Engineer: The target is a DUF6894 family protein from an unclassified Bradyrhizobium, possibly just one domain of it: MILGHSFSMPHYHFELANGHRIPDPRGLHCKDNDDAIAKAHQIAHAMAFEVGETPRCLVVVDDEGNDLCKVPIAPAP

The starting antibody Fv, with each chain numbered sequentially, is: VH: EVQLVESGGGLVQPGGSLRLSCAASGFTFSKYEMSWVRQAPGKGPEWVANIDVDGTVKHYVDSVKGRFTISRDNAKNSLYLQMNSLRAEDTAVYYCARDNLSTLSFDYWGQGTLVTVSS VL: DIQMTQSPSSLSASVGDRVTVTCRASEFVYDSLNWYQQKPGKAPKVLIYAASSLQSGVPSRFSGSGSGTDFTLTISSLQPEDFATYYCQQNLFFPSTFGQGTKLEIK

Modelled complex:
Amino acid sequence: MILGHSFSMPHYHFELANGHRIPDPRGLHCKDNDDAIAKAHQIAHAMAFEVGETPRCLVVVDDEGNDLCKVPIAPAP
Amino acid sequence: EVQLVESGGGLVQPGGSLRLSCAASGFTFSKYEMSWVRQAPGKGPEWVANIDVDGTVKHYVDSVKGRFTISRDNAKNSLYLQMNSLRAEDTAVYYCARDNLSTLSFDYWGQGTLVTVSS
Amino acid sequence: DIQMTQSPSSLSASVGDRVTVTCRASEFVYDSLNWYQQKPGKAPKVLIYAASSLQSGVPSRFSGSGSGTDFTLTISSLQPEDFATYYCQQNLFFPSTFGQGTKLEIK
């Protein structure tokens, strides 16, 4: 018998800042803040980066709406 | 060429108010986040506040929350810091800095404006 | 808040020397660590961003290394114009924080 206790990992959003704050309505469940930040770095490394004057980063947002950190999206060479 | 020019510093008594301005030129101001950074005499820099490109998201160091308000006017290429309830520990040179989101560095700084809070 | 601790607080060196300054973050900051140079009466100027990337226009004698919590700025052959105070900064987390500085004096 499973006790009526449900386990849920914290929910995070990875918002793109590229001249606007673009929401991440789906988000991702992560183990904790450290896991979310590590995943944001992986996502940022995977993102193609357009050369120009529009710098971009990912903002890691927790389920209370707090901005935890900014993760840079490096420009493509 | 990128230029940032601060103004509005001066001598003020504790509990007083000042409004700092930063005039930006040489880049598309509305595409960049901006920060205020202060440096007390003989100390390292201290980040004070950040504002996003359209002015809707703001962050502050805890010591100034509720007293300082960062704002921007993109039509005037200007950044502002309203400082209320000033204290002696707010004495510093205040710099405006461009926050480069791709590098997370402050890649251009103004010359600074001195704020002195003294009885 | 993330404490940034620089070492040494000051040093003296001769023109042509190799100089090394260290910075330790109290928490993991990945590669998001910047180095700034500040001369008296001037604003700081970024030298290195993302731990090891050289800012455009900065002489190649400046280099940065490290990741996570331990970072190093190196000047490979010290020049007279390198007299300054050097600061490290993390800007990954809010609040952004700076080290207390390393003052470099040229003999």

Analyst: The structures here are computed models, so every effect on binding is a prediction rather than a measurement.

Engineer: What happens with heavy L101I in CDR-H3 together with light F94I in CDR-L3?

Analyst: Predicted binding is improved, and this variant becomes the reference. Heavy Ile101 keeps the leucine's contacts with target Pro55, Arg56 and Cys57, and trades Lys70 for Ala17. Light Ile94 lies against target Asp67 and Lys70 as the phenylalanine does, but adds a backbone hydrogen bond to Leu68. That bond may help offset losses elsewhere, including heavy Asp99's salt bridge to target Lys70, though neither replacement can be credited alone.

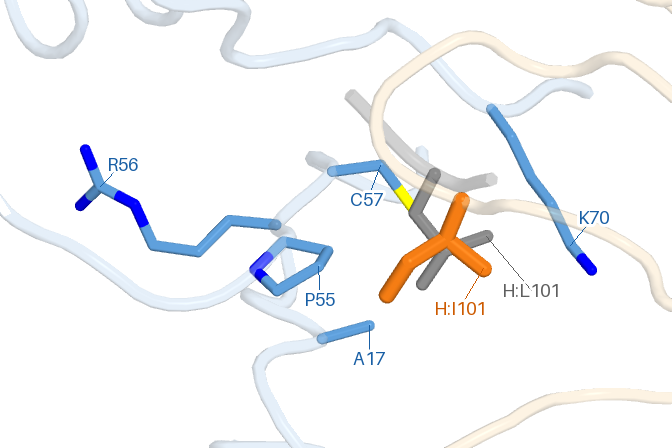
Heavy L101I is shown with the old side chain in gray, the new in orange, and target Ala17, Pro55, Arg56, Cys57 and Lys70 in blue. Each close-up shows one of several predicted models, with close polar atoms joined by dashes; the description keeps to bonds found in a majority of the models.

Engineer: And heavy S102D, next along CDR-H3?

Analyst: It underperforms badly in silico. Heavy Ser102 rests against target Pro55, whereas with aspartate the complex has no reliable placement. A charged group may be costly beside that nonpolar ring, but there are no trustworthy new contacts to support the idea.

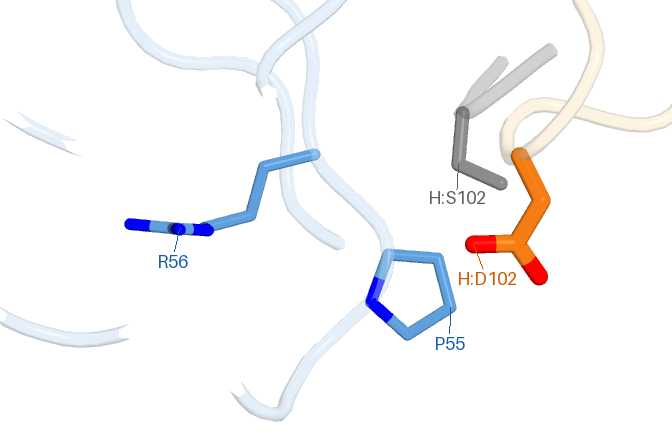
Heavy S102D is shown with target Pro55 and Arg56.

Engineer: Suppose we combine heavy V53L in CDR-H2 with heavy I101L.

Analyst: Predicted binding is essentially unchanged, so the reference stays. Heavy Leu53 meets target Gly19 just as valine does. The restored heavy Leu101 only grazes target Pro55 and Cys57, while light Ile94 picks up packing against target Leu68 and Cys69. These shifts may cancel, or both heavy positions may tolerate similar aliphatic side chains.

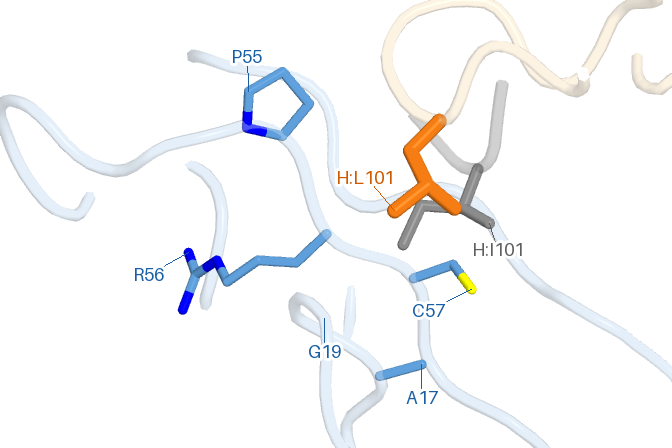
Heavy I101L is shown with target Ala17, Gly19, Pro55, Arg56 and Cys57.

Engineer: What does heavy L104M do in CDR-H3?

Analyst: This variant outperforms the reference in silico and takes its place. Heavy Leu104 lies against Lys70, Val71 and Pro72 on a target strand, and methionine retains Lys70 and Pro72 without Val71. The contacts alone don't explain the gain. Perhaps the flexible, unbranched side chain fits more comfortably along the lysine's hydrocarbon stem and the proline ring.

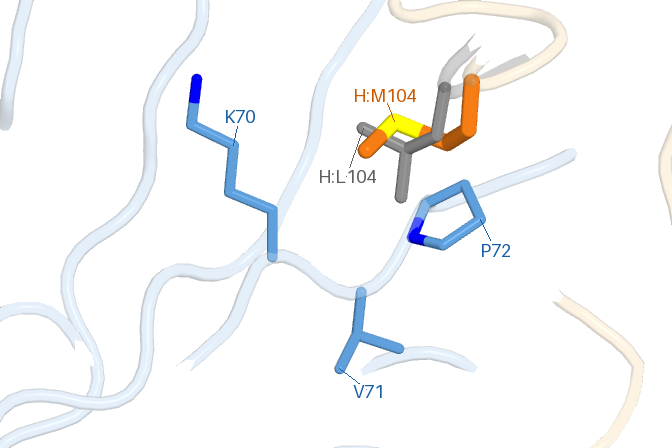
Heavy L104M is shown with target Lys70, Val71 and Pro72.

Engineer: How about heavy V53S with light Y30N in CDR-L1?

Analyst: Predicted binding is sharply reduced. Heavy Ser53 still touches target Gly19. Light Tyr30 spans Ile37 and His41 on the target helix, whereas asparagine packs and hydrogen-bonds with His41 but misses Ile37. Light Leu92 also shifts from target His41 to Ile37. Losing the ring's broad surface is a plausible cause, although the serine could contribute.

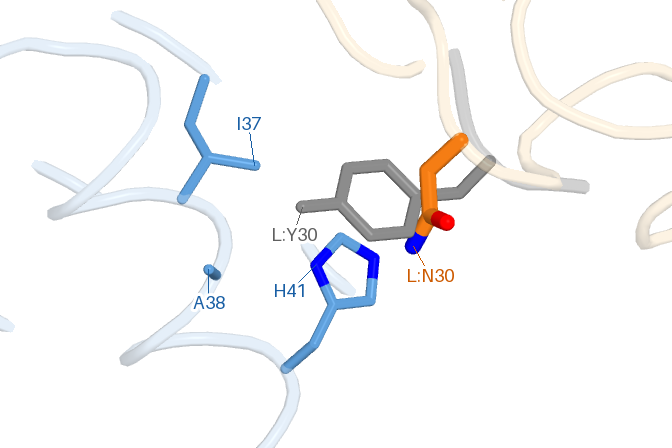
Light Y30N is shown with target Ile37, Ala38 and His41.

Engineer: What about light D31E in CDR-L1 plus light F93Y in CDR-L3?

Analyst: The pair improves predicted binding, and both replacements go into the reference. Light position 31 has no persistent target contact as either aspartate or glutamate. Light Tyr93 sits against target Ile37 like the phenylalanine before it, preserving an aromatic face on a hydrophobic side chain. These contacts reveal neither the reason for the gain nor which replacement supplies it.

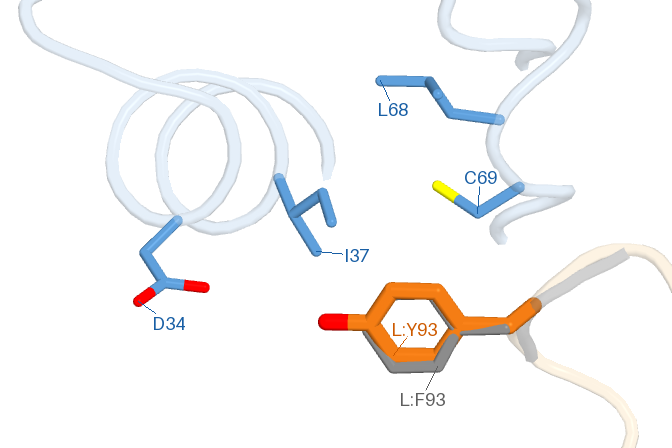
Light F93Y is shown with target Asp34, Ile37, Leu68 and Cys69.

Engineer: How does light S32I, also in CDR-L1, fare?

Analyst: It underperforms in silico. Light Ser32 only brushes target Pro72, and isoleucine packs against it, but light Leu92 loses target His41. The bulkier side chain may disturb the neighboring fit, so that one new hydrophobic contact comes at the expense of an existing one.

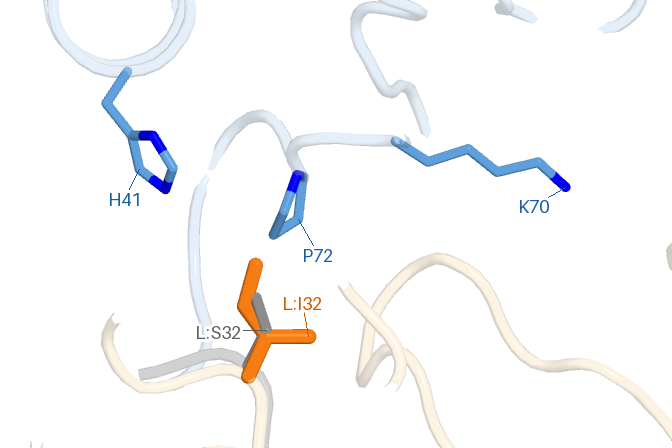
Light S32I is shown with target His41, Lys70 and Pro72.

Engineer: And light Y30A by itself?

Analyst: Predicted binding is greatly reduced. Where light Tyr30 covers target Ile37 and His41, alanine hardly reaches His41, and light Leu92 loses that histidine too. This single replacement shows that the tyrosine matters in the model, probably both by covering the helix and by supporting the packing beside it.

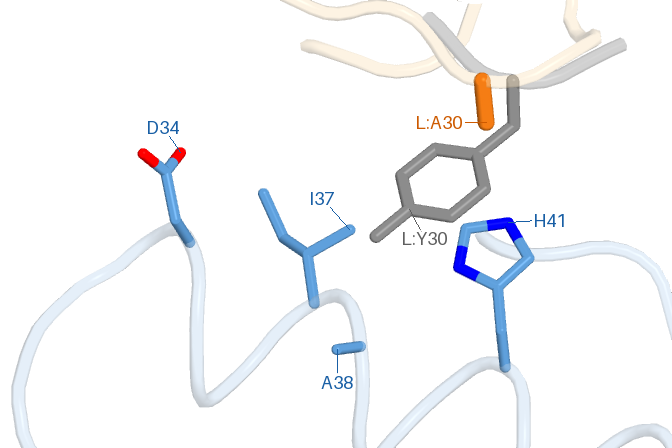
Light Y30A is shown with target Asp34, Ile37, Ala38 and His41.

Engineer: What comes of heavy E33D in CDR-H1 with heavy T103G in CDR-H3?

Analyst: Together they reduce predicted binding. Heavy Glu33 forms a salt bridge with target Lys70, while aspartate, with the same charge but one methylene less, makes no lasting contact. Heavy position 103 has no stable target contact before or after, and heavy Ile101 loses target Arg56. Insufficient reach to the lysine seems likely, though glycine could also loosen the loop.

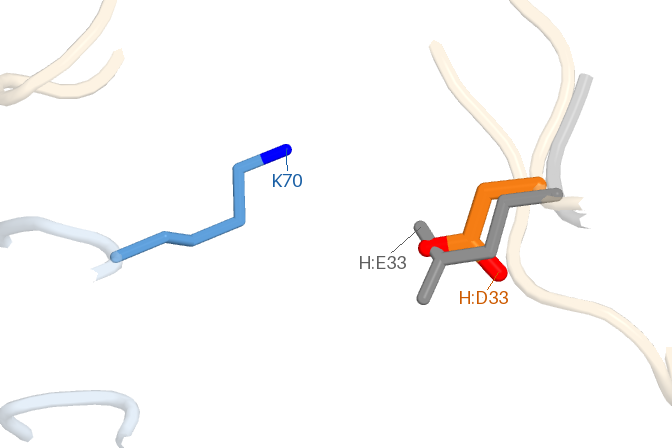
Heavy E33D is shown with target Lys70.

Engineer: Then what does heavy T103G do alone?

Analyst: It leaves predicted binding about the same, and the reference keeps threonine. Neither residue engages the target consistently. That points to heavy E33D as the source of the previous loss, and suggests that the acid needs glutamate's length.

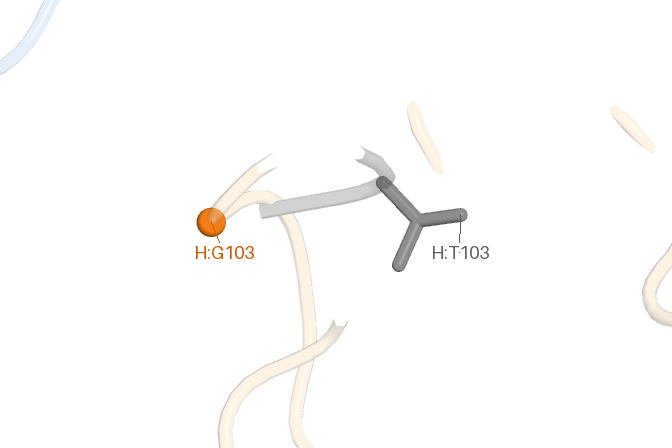
Heavy T103G is shown with the old binder overlaid on the new pose and no target residue near enough to draw.

Engineer: What if heavy E33Q is paired with light Y30Q?

Analyst: That variant underperforms by a wide margin in silico. Heavy Gln33 hydrogen-bonds to target Asn18 and Lys70 but cannot form the salt bridge, and CDR-H2 rearranges its contacts around target Asn18 and Gly19. Light Gln30 hydrogen-bonds to target His41 without the tyrosine's packing, and light Leu92 loses His41. The new hydrogen bonds seem a poor exchange for a charge pair and an aromatic surface, though the two costs can't be separated.

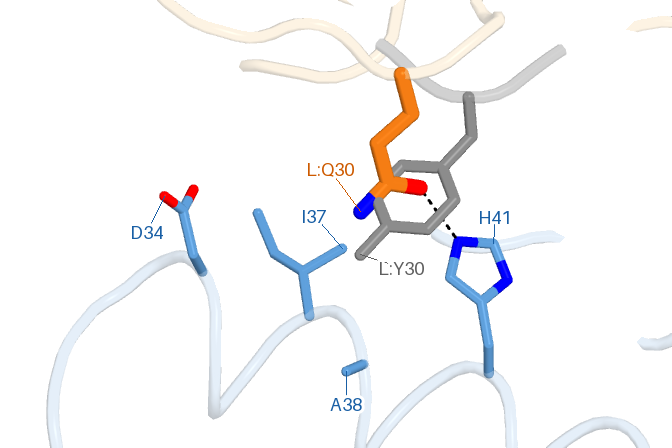
Light Y30Q is shown with target Asp34, Ile37, Ala38 and His41.

Engineer: How do light Y30M and light I94Q behave together?

Analyst: Predicted binding is severely reduced, and the model finds no dependable arrangement of the complex. In the reference, light Tyr30 covers the target helix, while light Ile94 lies against target Asp67 and Lys70 and bonds to the Leu68 backbone. Methionine lacks the flat ring and glutamine is more polar than isoleucine, so either might be responsible.

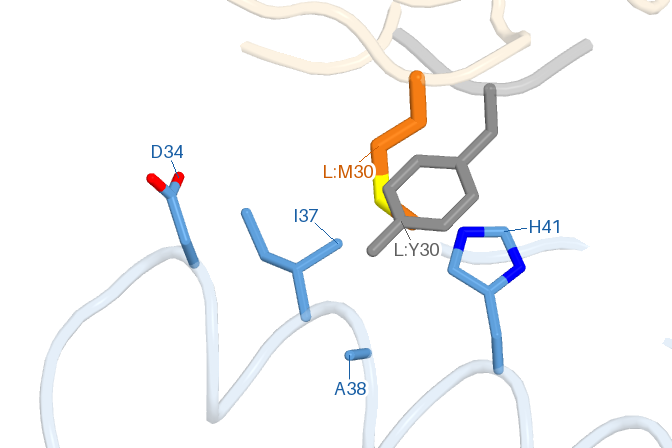
Light Y30M is shown with target Asp34, Ile37, Ala38 and His41.

Engineer: What about heavy M104L with light I94Y?

Analyst: In silico it falls far below the reference, again without a credible binding geometry. The replacements affect heavy Met104, against target Lys70 and Pro72, and light Ile94, against target Asp67 and Lys70. Earlier designs dock with leucine at heavy 104, so I suspect the tyrosine is hard to accommodate, but it isn't tested alone.

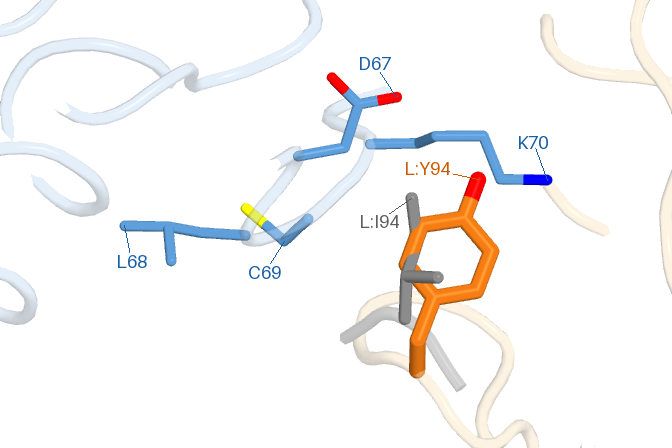
Light I94Y is shown with target Asp67, Leu68, Cys69 and Lys70.

Engineer: And light Y30D combined with light L92V in CDR-L3?

Analyst: There is a large reduction in predicted binding. Light Asp30 touches target His41 but not Ile37. Light Val92 keeps the backbone hydrogen bond to target Lys70, yet loses the leucine's packing against His41 and Cys69. Both side chains are smaller, and preserving the backbone bond apparently cannot make up for the surface they leave uncovered.

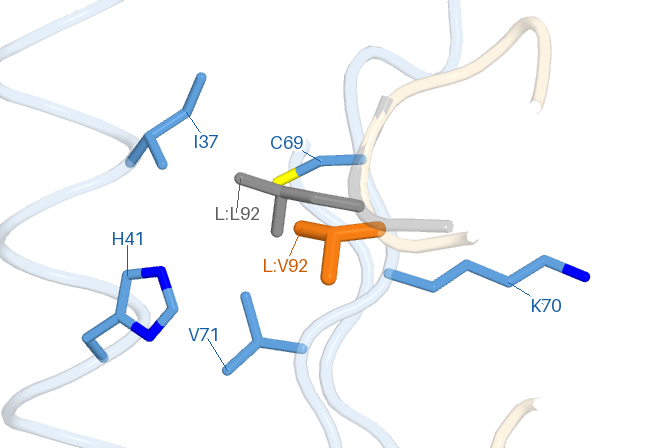
Light L92V is shown with target Ile37, His41, Cys69, Lys70 and Val71.

Engineer: What is the result of light Y30F with light I94F?

Analyst: It underperforms markedly in silico. Light Phe30 retains target Ile37 and His41 and adds Ala38. Light Phe94 retains the isoleucine's contacts, including the backbone bond, and adds target Cys69. Heavy Met104 gains target Cys57 and Val71, while light Leu92 moves from target His41 to Ile37. This broader packing doesn't explain so large a drop. The missing tyrosine hydroxyl, the bulk at light 94 or the shifted leucine might each contribute.

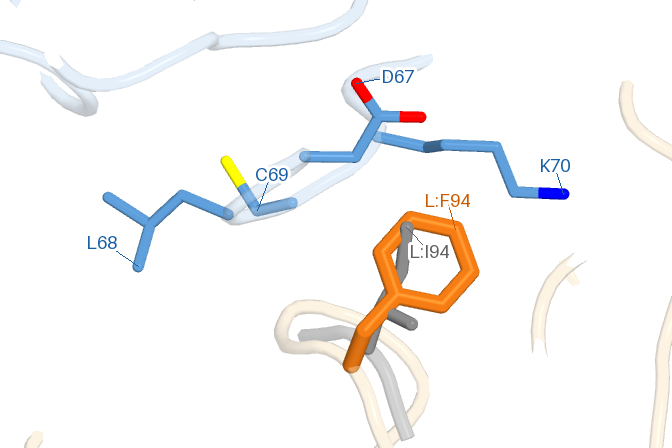
Light I94F is shown with target Asp67, Leu68, Cys69 and Lys70.

Engineer: How does heavy N50Y in CDR-H2 compare?

Analyst: Predicted binding is reduced. Heavy Asn50 scarcely meets target Lys70, whereas tyrosine both packs against it and hydrogen-bonds to it. Those contacts don't account for the loss, though a large ring might crowd a lysine that already has several partners.

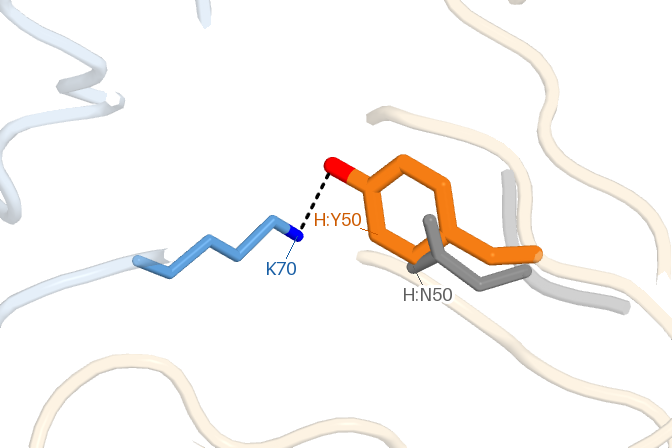
Heavy N50Y is shown with target Lys70.

Engineer: Which design comes out best overall?

Analyst: The one carrying heavy L101I and L104M with light D31E, F93Y and I94 from F94I. It far outperforms the start in silico, although confidence in its modeled interface is only moderate. Its sequence is: VH: EVQLVESGGGLVQPGGSLRLSCAASGFTFSKYEMSWVRQAPGKGPEWVANIDVDGTVKHYVDSVKGRFTISRDNAKNSLYLQMNSLRAEDTAVYYCARDNISTMSFDYWGQGTLVTVSS VL: DIQMTQSPSSLSASVGDRVTVTCRASEFVYESLNWYQQKPGKAPKVLIYAASSLQSGVPSRFSGSGSGTDFTLTISSLQPEDFATYYCQQNLYIPSTFGQGTKLEIK

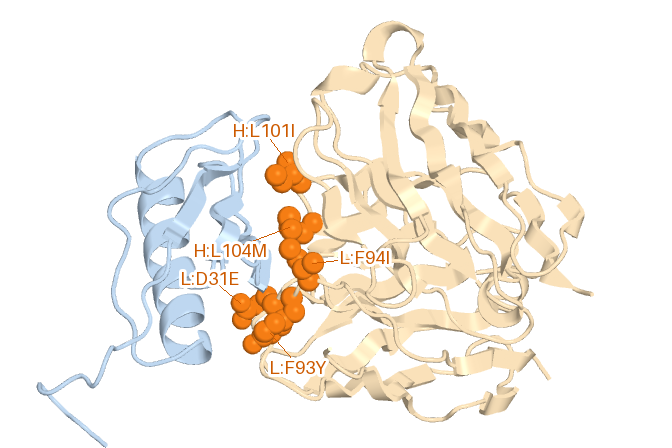
The whole final complex is shown with the target in pale blue, the binder in pale orange, and side chains that differ from the start as orange spheres.

Engineer: So what does this target want from a binder?

Analyst: The predictions favor a close fit along the target's Asp67 to Pro72 stretch and the helix bearing Ile37 and His41. Target Lys70 is central, with a glutamate at heavy 33 long enough to pair with its charge and a methionine at heavy 104 lying against it and Pro72. Light Leu92 and Ile94 make backbone hydrogen bonds to target Lys70 and Leu68, and heavy His59 hydrogen-bonds to target Asp67.

On the helix, the models favor tyrosine at light 30, since every variant that changes it does far worse, though only alanine is tested alone. They also favor an aromatic ring at light 93 against target Ile37, and leucine at light 92 against target His41 and Cys69. Aliphatic side chains suit heavy 101, by target Pro55 and Arg56, and heavy 53, by target Gly19, while heavy 103 tolerates glycine.

The predictions argue against aspartate at heavy 102, shortening the acid at heavy 33, and adding bulk at light 32 or heavy 50. Aromatic or polar residues in place of light Ile94 look risky, on evidence from paired replacements only. Above all, they favor preserving the existing packing and salt bridge over collecting extra contacts.